Side-chain swaps in a minibinder against a Desulfosporosinus GSKIP domain-containing protein

Our target was a GSKIP domain-containing protein from Desulfosporosinus: MNLDILKDLPMFTNPQLEWIEQNLASEFCKKIYDQIVEFDSKLDNDKQVAVRLVNFGQSVTFVVNGLGYSNPSLIRFSGTMPNGSPVELIQHVSQISFLLTSSLRDNPTEPKQEIGFKTE

The starting minibinder had this sequence: SDEEQLRRQVEMYFEEFKREGGSLASLVFILIFALSNGFEDIAKEVIRYMLENYPELFSQLIRIARKFLLEERHIRMLERLAEEVEIEAQ

Here is the predicted structure of the unmutated complex.
Amino acid sequence: MNLDILKDLPMFTNPQLEWIEQNLASEFCKKIYDQIVEFDSKLDNDKQVAVRLVNFGQSVTFVVNGLGYSNPSLIRFSGTMPNGSPVELIQHVSQISFLLTSSLRDNPTEPKQEIGFKTE
Amino acid sequence: SDEEQLRRQVEMYFEEFKREGGSLASLVFILIFALSNGFEDIAKEVIRYMLENYPELFSQLIRIARKFLLEERHIRMLERLAEEVEIEAQ
């Protein structure tokens, strides 16, 4: 039996549960990354995907250019603030509140930057 | 509103999981997302789905989720909702 298939089956007991505990950030990061890439692919060429982080009472928006994780529980967003400053924001999986939006590109005639995916 | 957009986002993740499947870690994350944002109705539906489809995960749910929930109020919400789901399933 293929052990990779067994990771997806609900009949696995402690090893599957231990794997969940050690890999929560990486599994969520893969899902977020796929969502970000899909969102960006549907934007007009003069726009690029941005992330708006929503913490009650405040929000921060930045153009996202990378996503990463540090298992078991940390996710890293990388990007550029509206003023051009680089940003790397680390969030715990229990503190993630974000929305996808778009921002106009400074140089829409150039190739759109690809969104990076980094492991630890 | 941001809250309504966040609610739609977690609903989308859950509906996608139900339709296409995925890693059980993704299902745990969806629950943590709902709890951390106070979406009790969605959290309860995810917990019910876990009991119905992944009883071993459900039996360990509080132990696993406590490792990732930073606030006691969210842990208490999880415990209450899990109890409600068990009672309703009897």

Every structure here, and every rise, fall or lack of change in binding, was computed rather than measured.

The first mutant, E16→Y in the binder's first helix, was expected to reduce affinity. The glutamate had formed a salt bridge with target K31, whereas the uncharged tyrosine found no lasting partner. Binder L6 and V28 also lost touch with target F98 and I20, respectively. The charge seemed useful, and the starting design remained the running best.

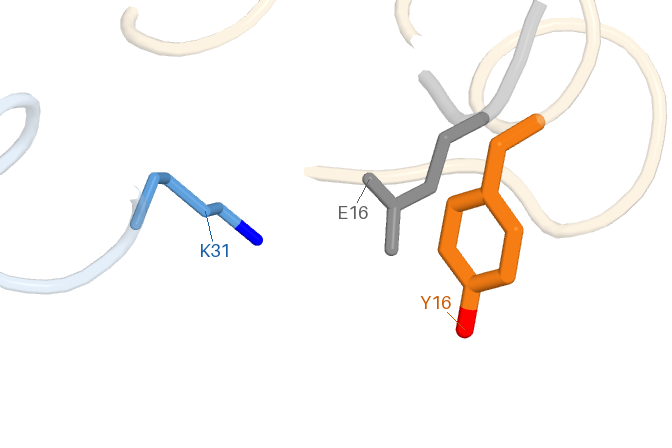
E16→Y beside target K31, with the old side chain in gray, the new one in orange and the target's residues in blue. The close-ups each come from a single predicted structure, whose polar contacts are dashed; the text goes by what most predictions agree on, which may be fewer bonds.

With S26→I, in the binder's second helix, computed binding went up. Serine had only grazed target E27 and K31, but isoleucine rested against both and against F28, probably because its larger, nonpolar side chain filled the gap. Elsewhere, binder Q9 gained a hydrogen bond to the backbone of target F98, while binder V28 left target I20. This mutant became the running best.

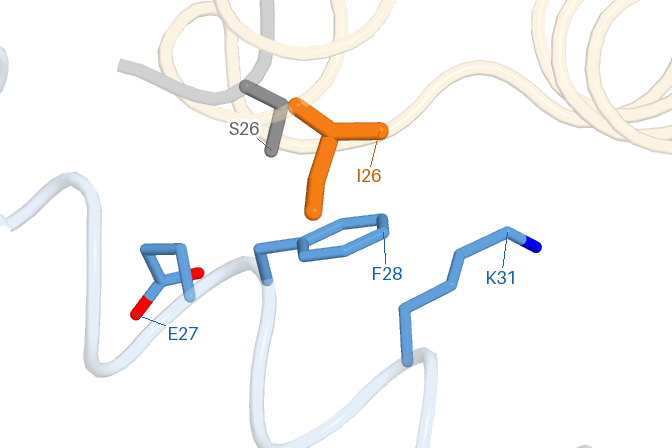
S26→I with target E27, F28 and K31.

On that background, I64→M in the binder's fourth helix left predicted affinity about the same. Methionine kept the contacts with target L17 and E21 and also reached I20. However, binder L24 lost that same I20, and binder S23 lost target E27, so the changes may have cancelled. The swap was not kept.

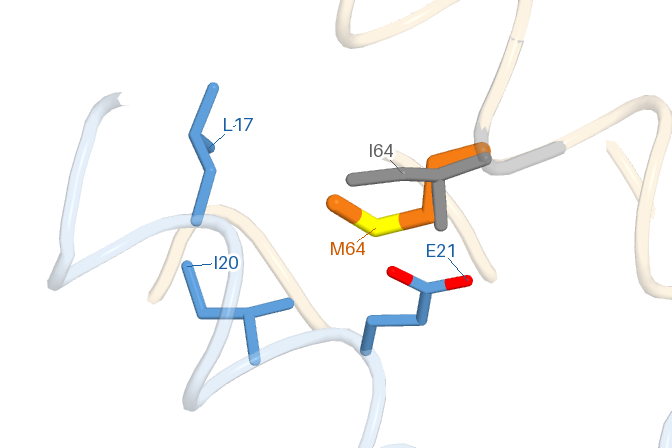
I64→M with target L17, I20 and E21.

Computed binding went down sharply with Q9→R, in the first helix. Glutamine had lain against target F98 and hydrogen-bonded to its backbone. The longer, charged arginine gave up both interactions and settled on target L100, apparently a poor substitute.

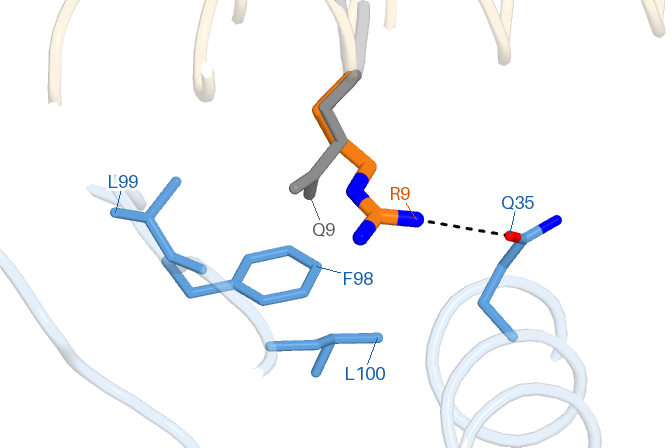
Q9→R near target Q35, F98, L99 and L100.

The fourth-helix swap K67→R made little difference to computed binding and was set aside. Lysine had both pressed against target E21 and formed a salt bridge with it. Arginine kept only the bridge, which suggested that either positive side chain could serve.

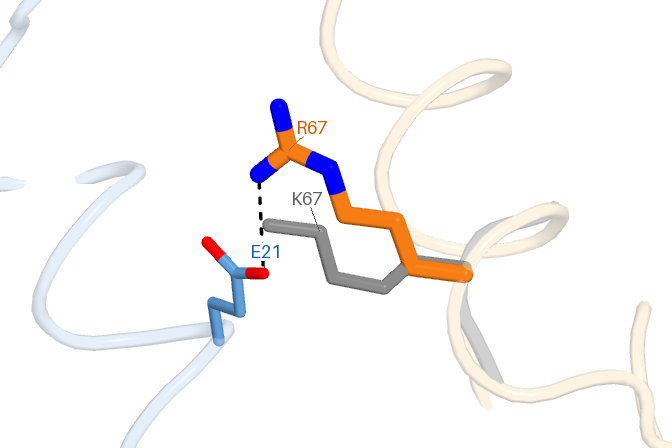
K67→R opposite target E21.

F29→K, in the second helix, was expected to reduce affinity greatly. Phenylalanine had sat against target F28 and V93. With lysine, the binder could not be placed reliably, so there were no new contacts to interpret. A likely cause was the cost of burying a charge against two hydrophobic residues.

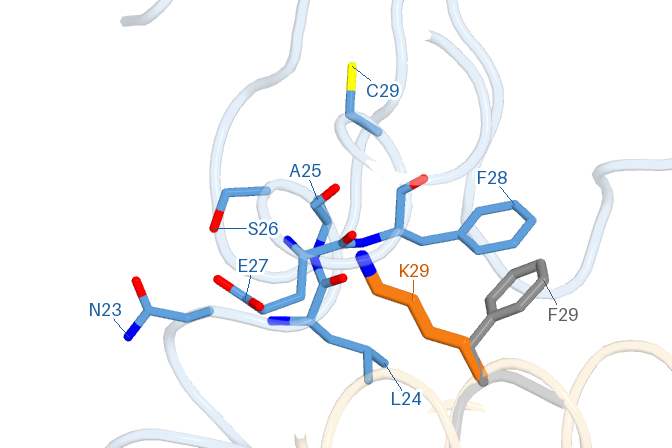
F29→K, with the mutant laid onto the earlier design's pose, beside target N23 through C29.

Predicted affinity held steady with S59→N, in the fourth helix. Neither serine nor asparagine made a persistent contact with the target, so there was presumably little to gain or lose. The serine stayed.

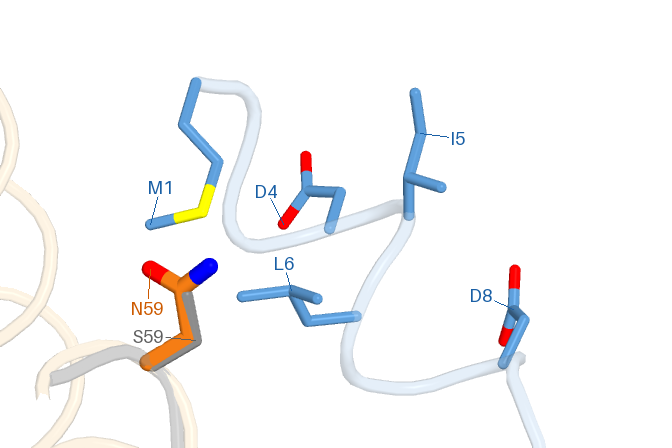
S59→N with target M1, D4, I5, L6 and D8.

Next door, Q60→D also left computed binding roughly where it was. Aspartate touched target L17 as glutamine had, so this contact seemed to tolerate a shorter, charged side chain. The running best did not change.

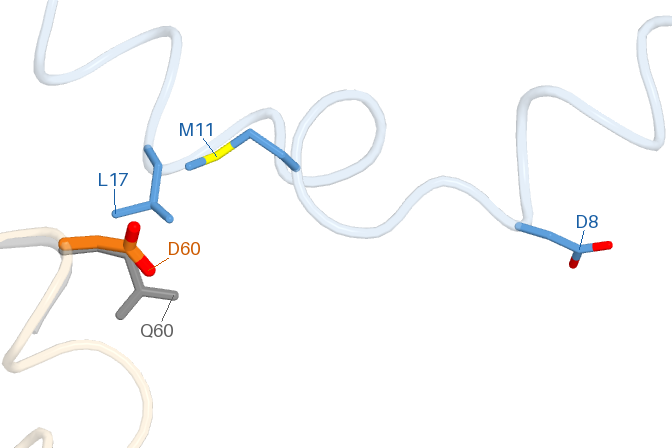
Q60→D near target D8, M11 and L17.

Back in the first helix, Q9→F was expected to reduce affinity. The ring kept contact with target F98 and added Q35, but it could not hydrogen-bond to the F98 backbone. Binder Y13 also lost its hydrogen bond to target Q35. Taken with the arginine mutant, this pointed to the value of glutamine's amide beside the target strand.

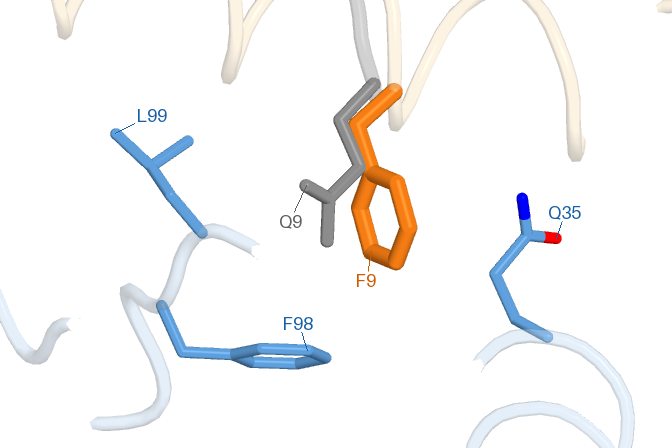
Q9→F with target Q35, F98 and L99.

One turn earlier, L6→G sent computed binding down. Leucine had covered target S97 and L99, while glycine merely brushed L99, and the hydrogen bond from binder Q9 to target F98 disappeared. Lost packing was a plausible cause, although glycine also tends to destabilize helices.

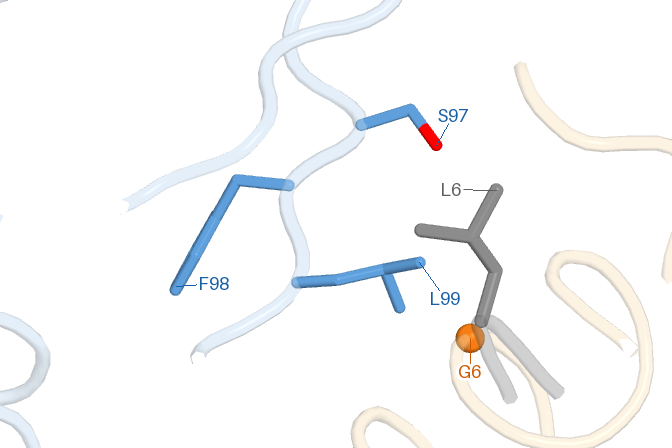
L6→G beside target S97, F98 and L99.

The mutant Q60→E was expected to leave affinity essentially unchanged, and it was not carried forward. Glutamate met target L17, just as glutamine and aspartate had. Among these three, neither length nor charge appeared to matter much.

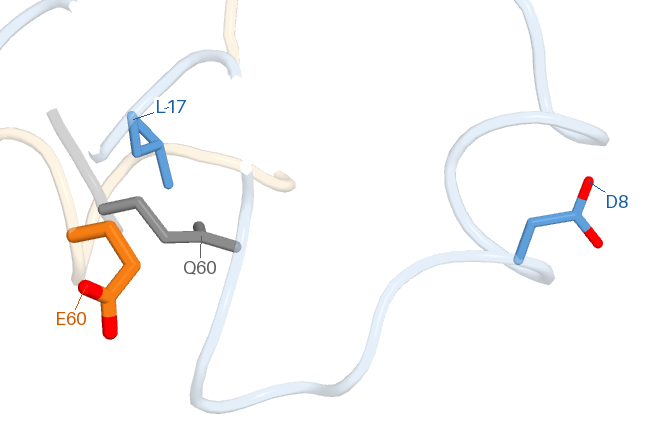
Q60→E near target D8 and L17.

F33→Q, in the second helix, was expected to enhance affinity. Phenylalanine had made only glancing contact with target I96 and S97. Glutamine formed hydrogen bonds to the backbone of target V93 and I96. Loops often leave backbone groups available for bonding, which may explain why an amide suited this spot better than a ring. The swap joined S26→I in the running best.

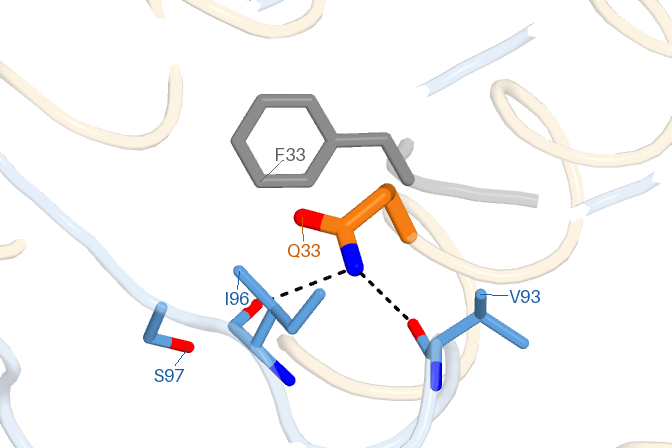
F33→Q with target V93, I96 and S97.

Computed binding fell with Y13→L, in the first helix. Tyrosine had spanned target F28, K31 and Q35 and hydrogen-bonded to Q35. Leucine reached only K31, and binder Q9 stopped packing against target F98. Covering this face of the target helix seemed to take tyrosine's reach, its hydroxyl, or both.

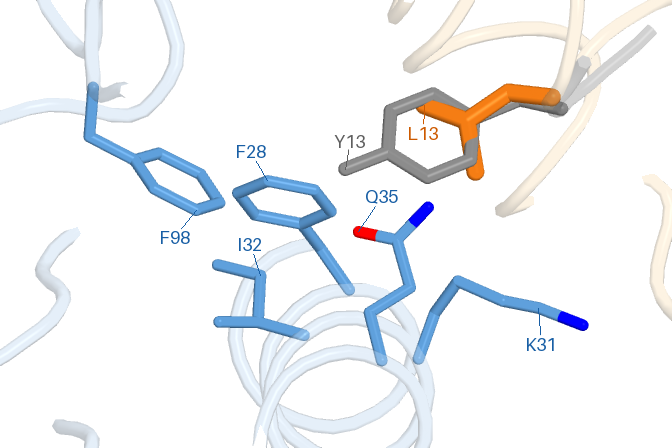
Y13→L among target F28, K31, I32, Q35 and F98.

In the second helix, A25→K brought a large drop in computed binding. Alanine had nestled against target I20 and E27, and the lysine mutant yielded no trustworthy arrangement of the complex. A positive charge near a glutamate might look attractive, but there was probably too little room for so long a side chain.

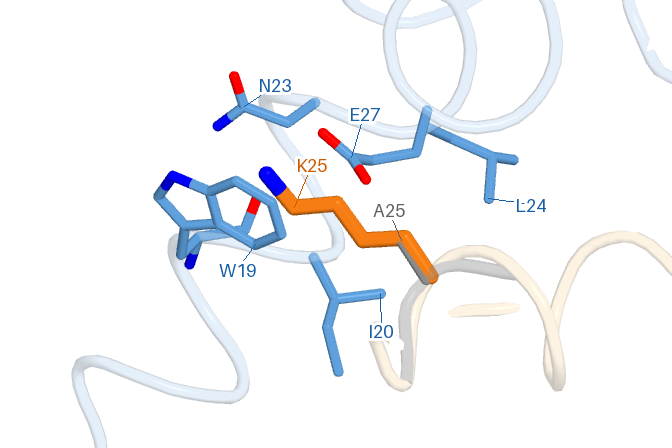
A25→K, with the mutant laid onto the earlier design's pose, near target W19, I20, N23, L24 and E27.

Farther along that helix, I32→V had no appreciable effect on predicted affinity. Both side chains leaned on target S94, so isoleucine's extra carbon seemed dispensable. The running best nevertheless kept isoleucine.

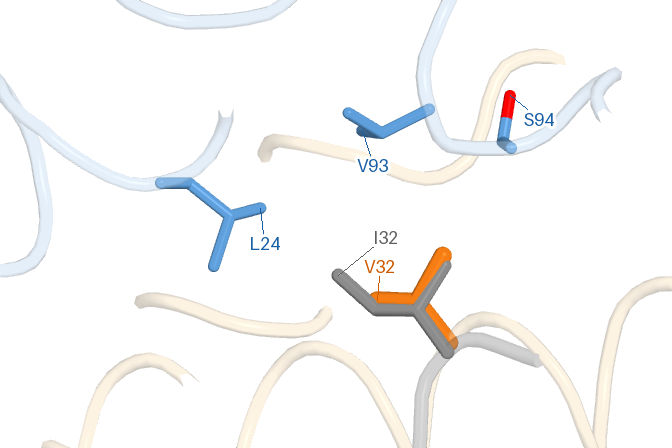
I32→V with target L24, V93 and S94.

With F29→I, computed binding went up by a wide margin. Isoleucine retained phenylalanine's contacts with target F28 and V93 and added target L24. Binder Q33 now also touched target F28, although binder I64 lost target L17. Given the lysine result, the site appeared to favor a hydrophobic residue, with a compact, branched one fitting better than a flat ring. This mutant became the running best.

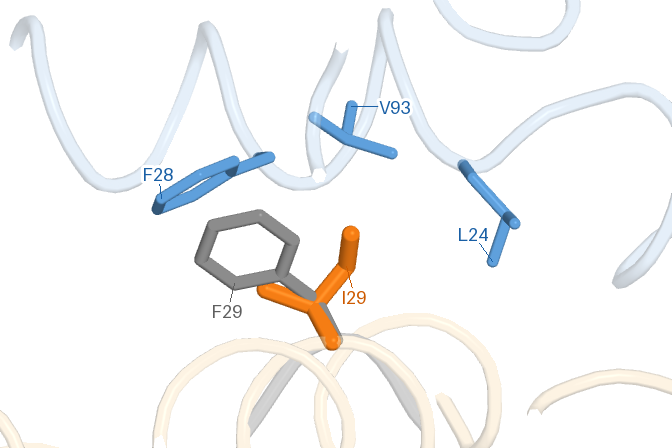
F29→I among target L24, F28 and V93.

F68→Q, in the fourth helix, was expected to reduce affinity severely. Phenylalanine had been surrounded by target E21, L24, P72, S73 and H92, with its backbone hydrogen-bonded to target S94. In the mutant the binder shifted, glutamine only skimmed target W19, and binder K67 no longer packed against target E21. The ring had probably helped to hold the whole binder in place.

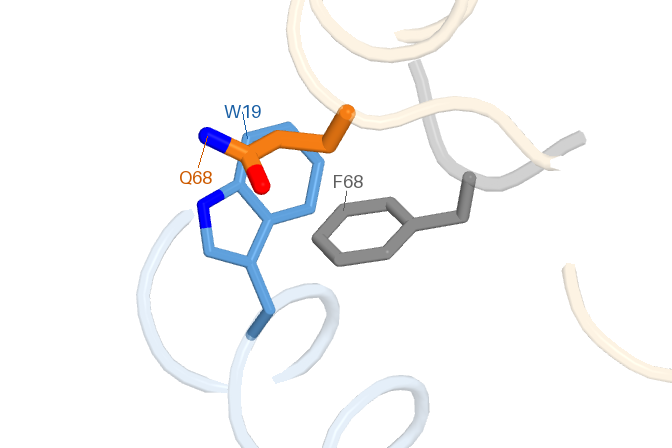
F68→Q, with the old binder laid onto the new pose, near target W19.

The best design overall was S26→I/F29→I/F33→Q, with all three swaps in the second helix. Its interface was modelled with confidence, and its computed binding was far above that of the start. Its sequence was: SDEEQLRRQVEMYFEEFKREGGSLAILVIILIQALSNGFEDIAKEVIRYMLENYPELFSQLIRIARKFLLEERHIRMLERLAEEVEIEAQ

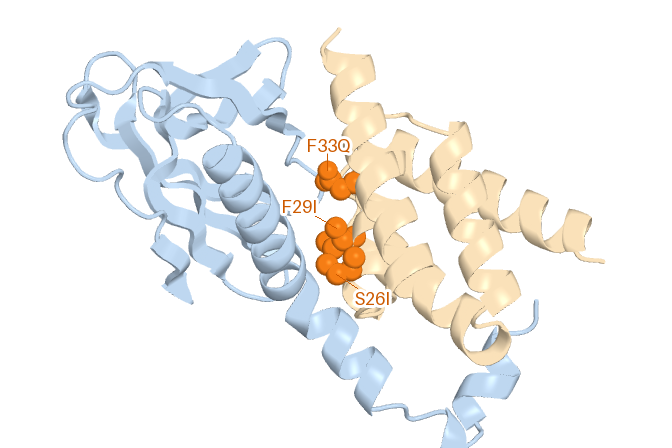
The whole final complex, with the target in pale blue, the binder in pale orange and the side chains that differ from the start as orange spheres.

So what did this target want from a binder? On the second helix, the predictions favored branched hydrophobic side chains at 26 and 29, ending up against target E27 and the target's L24, F28 and V93 patch, respectively. They also favored a small residue at 25 and an amide at 33 to bond with the target's loop backbone. On the first helix, they favored keeping L6 and Q9 along the target strand, Y13 across the target helix, and the negative charge of E16 opposite target K31. On the fourth, they favored the aromatic F68, while binder positions 59, 60, 64 and 67, like 32 on the second helix, tolerated the mild swaps tried.

The predictions argued against lysine at binder positions 25 and 29, against trimming L6 or Y13, and against trading the F68 ring for an amide. They also disfavored giving up the hydrogen bond of Q9 or the salt bridge of E16 for extra bulk.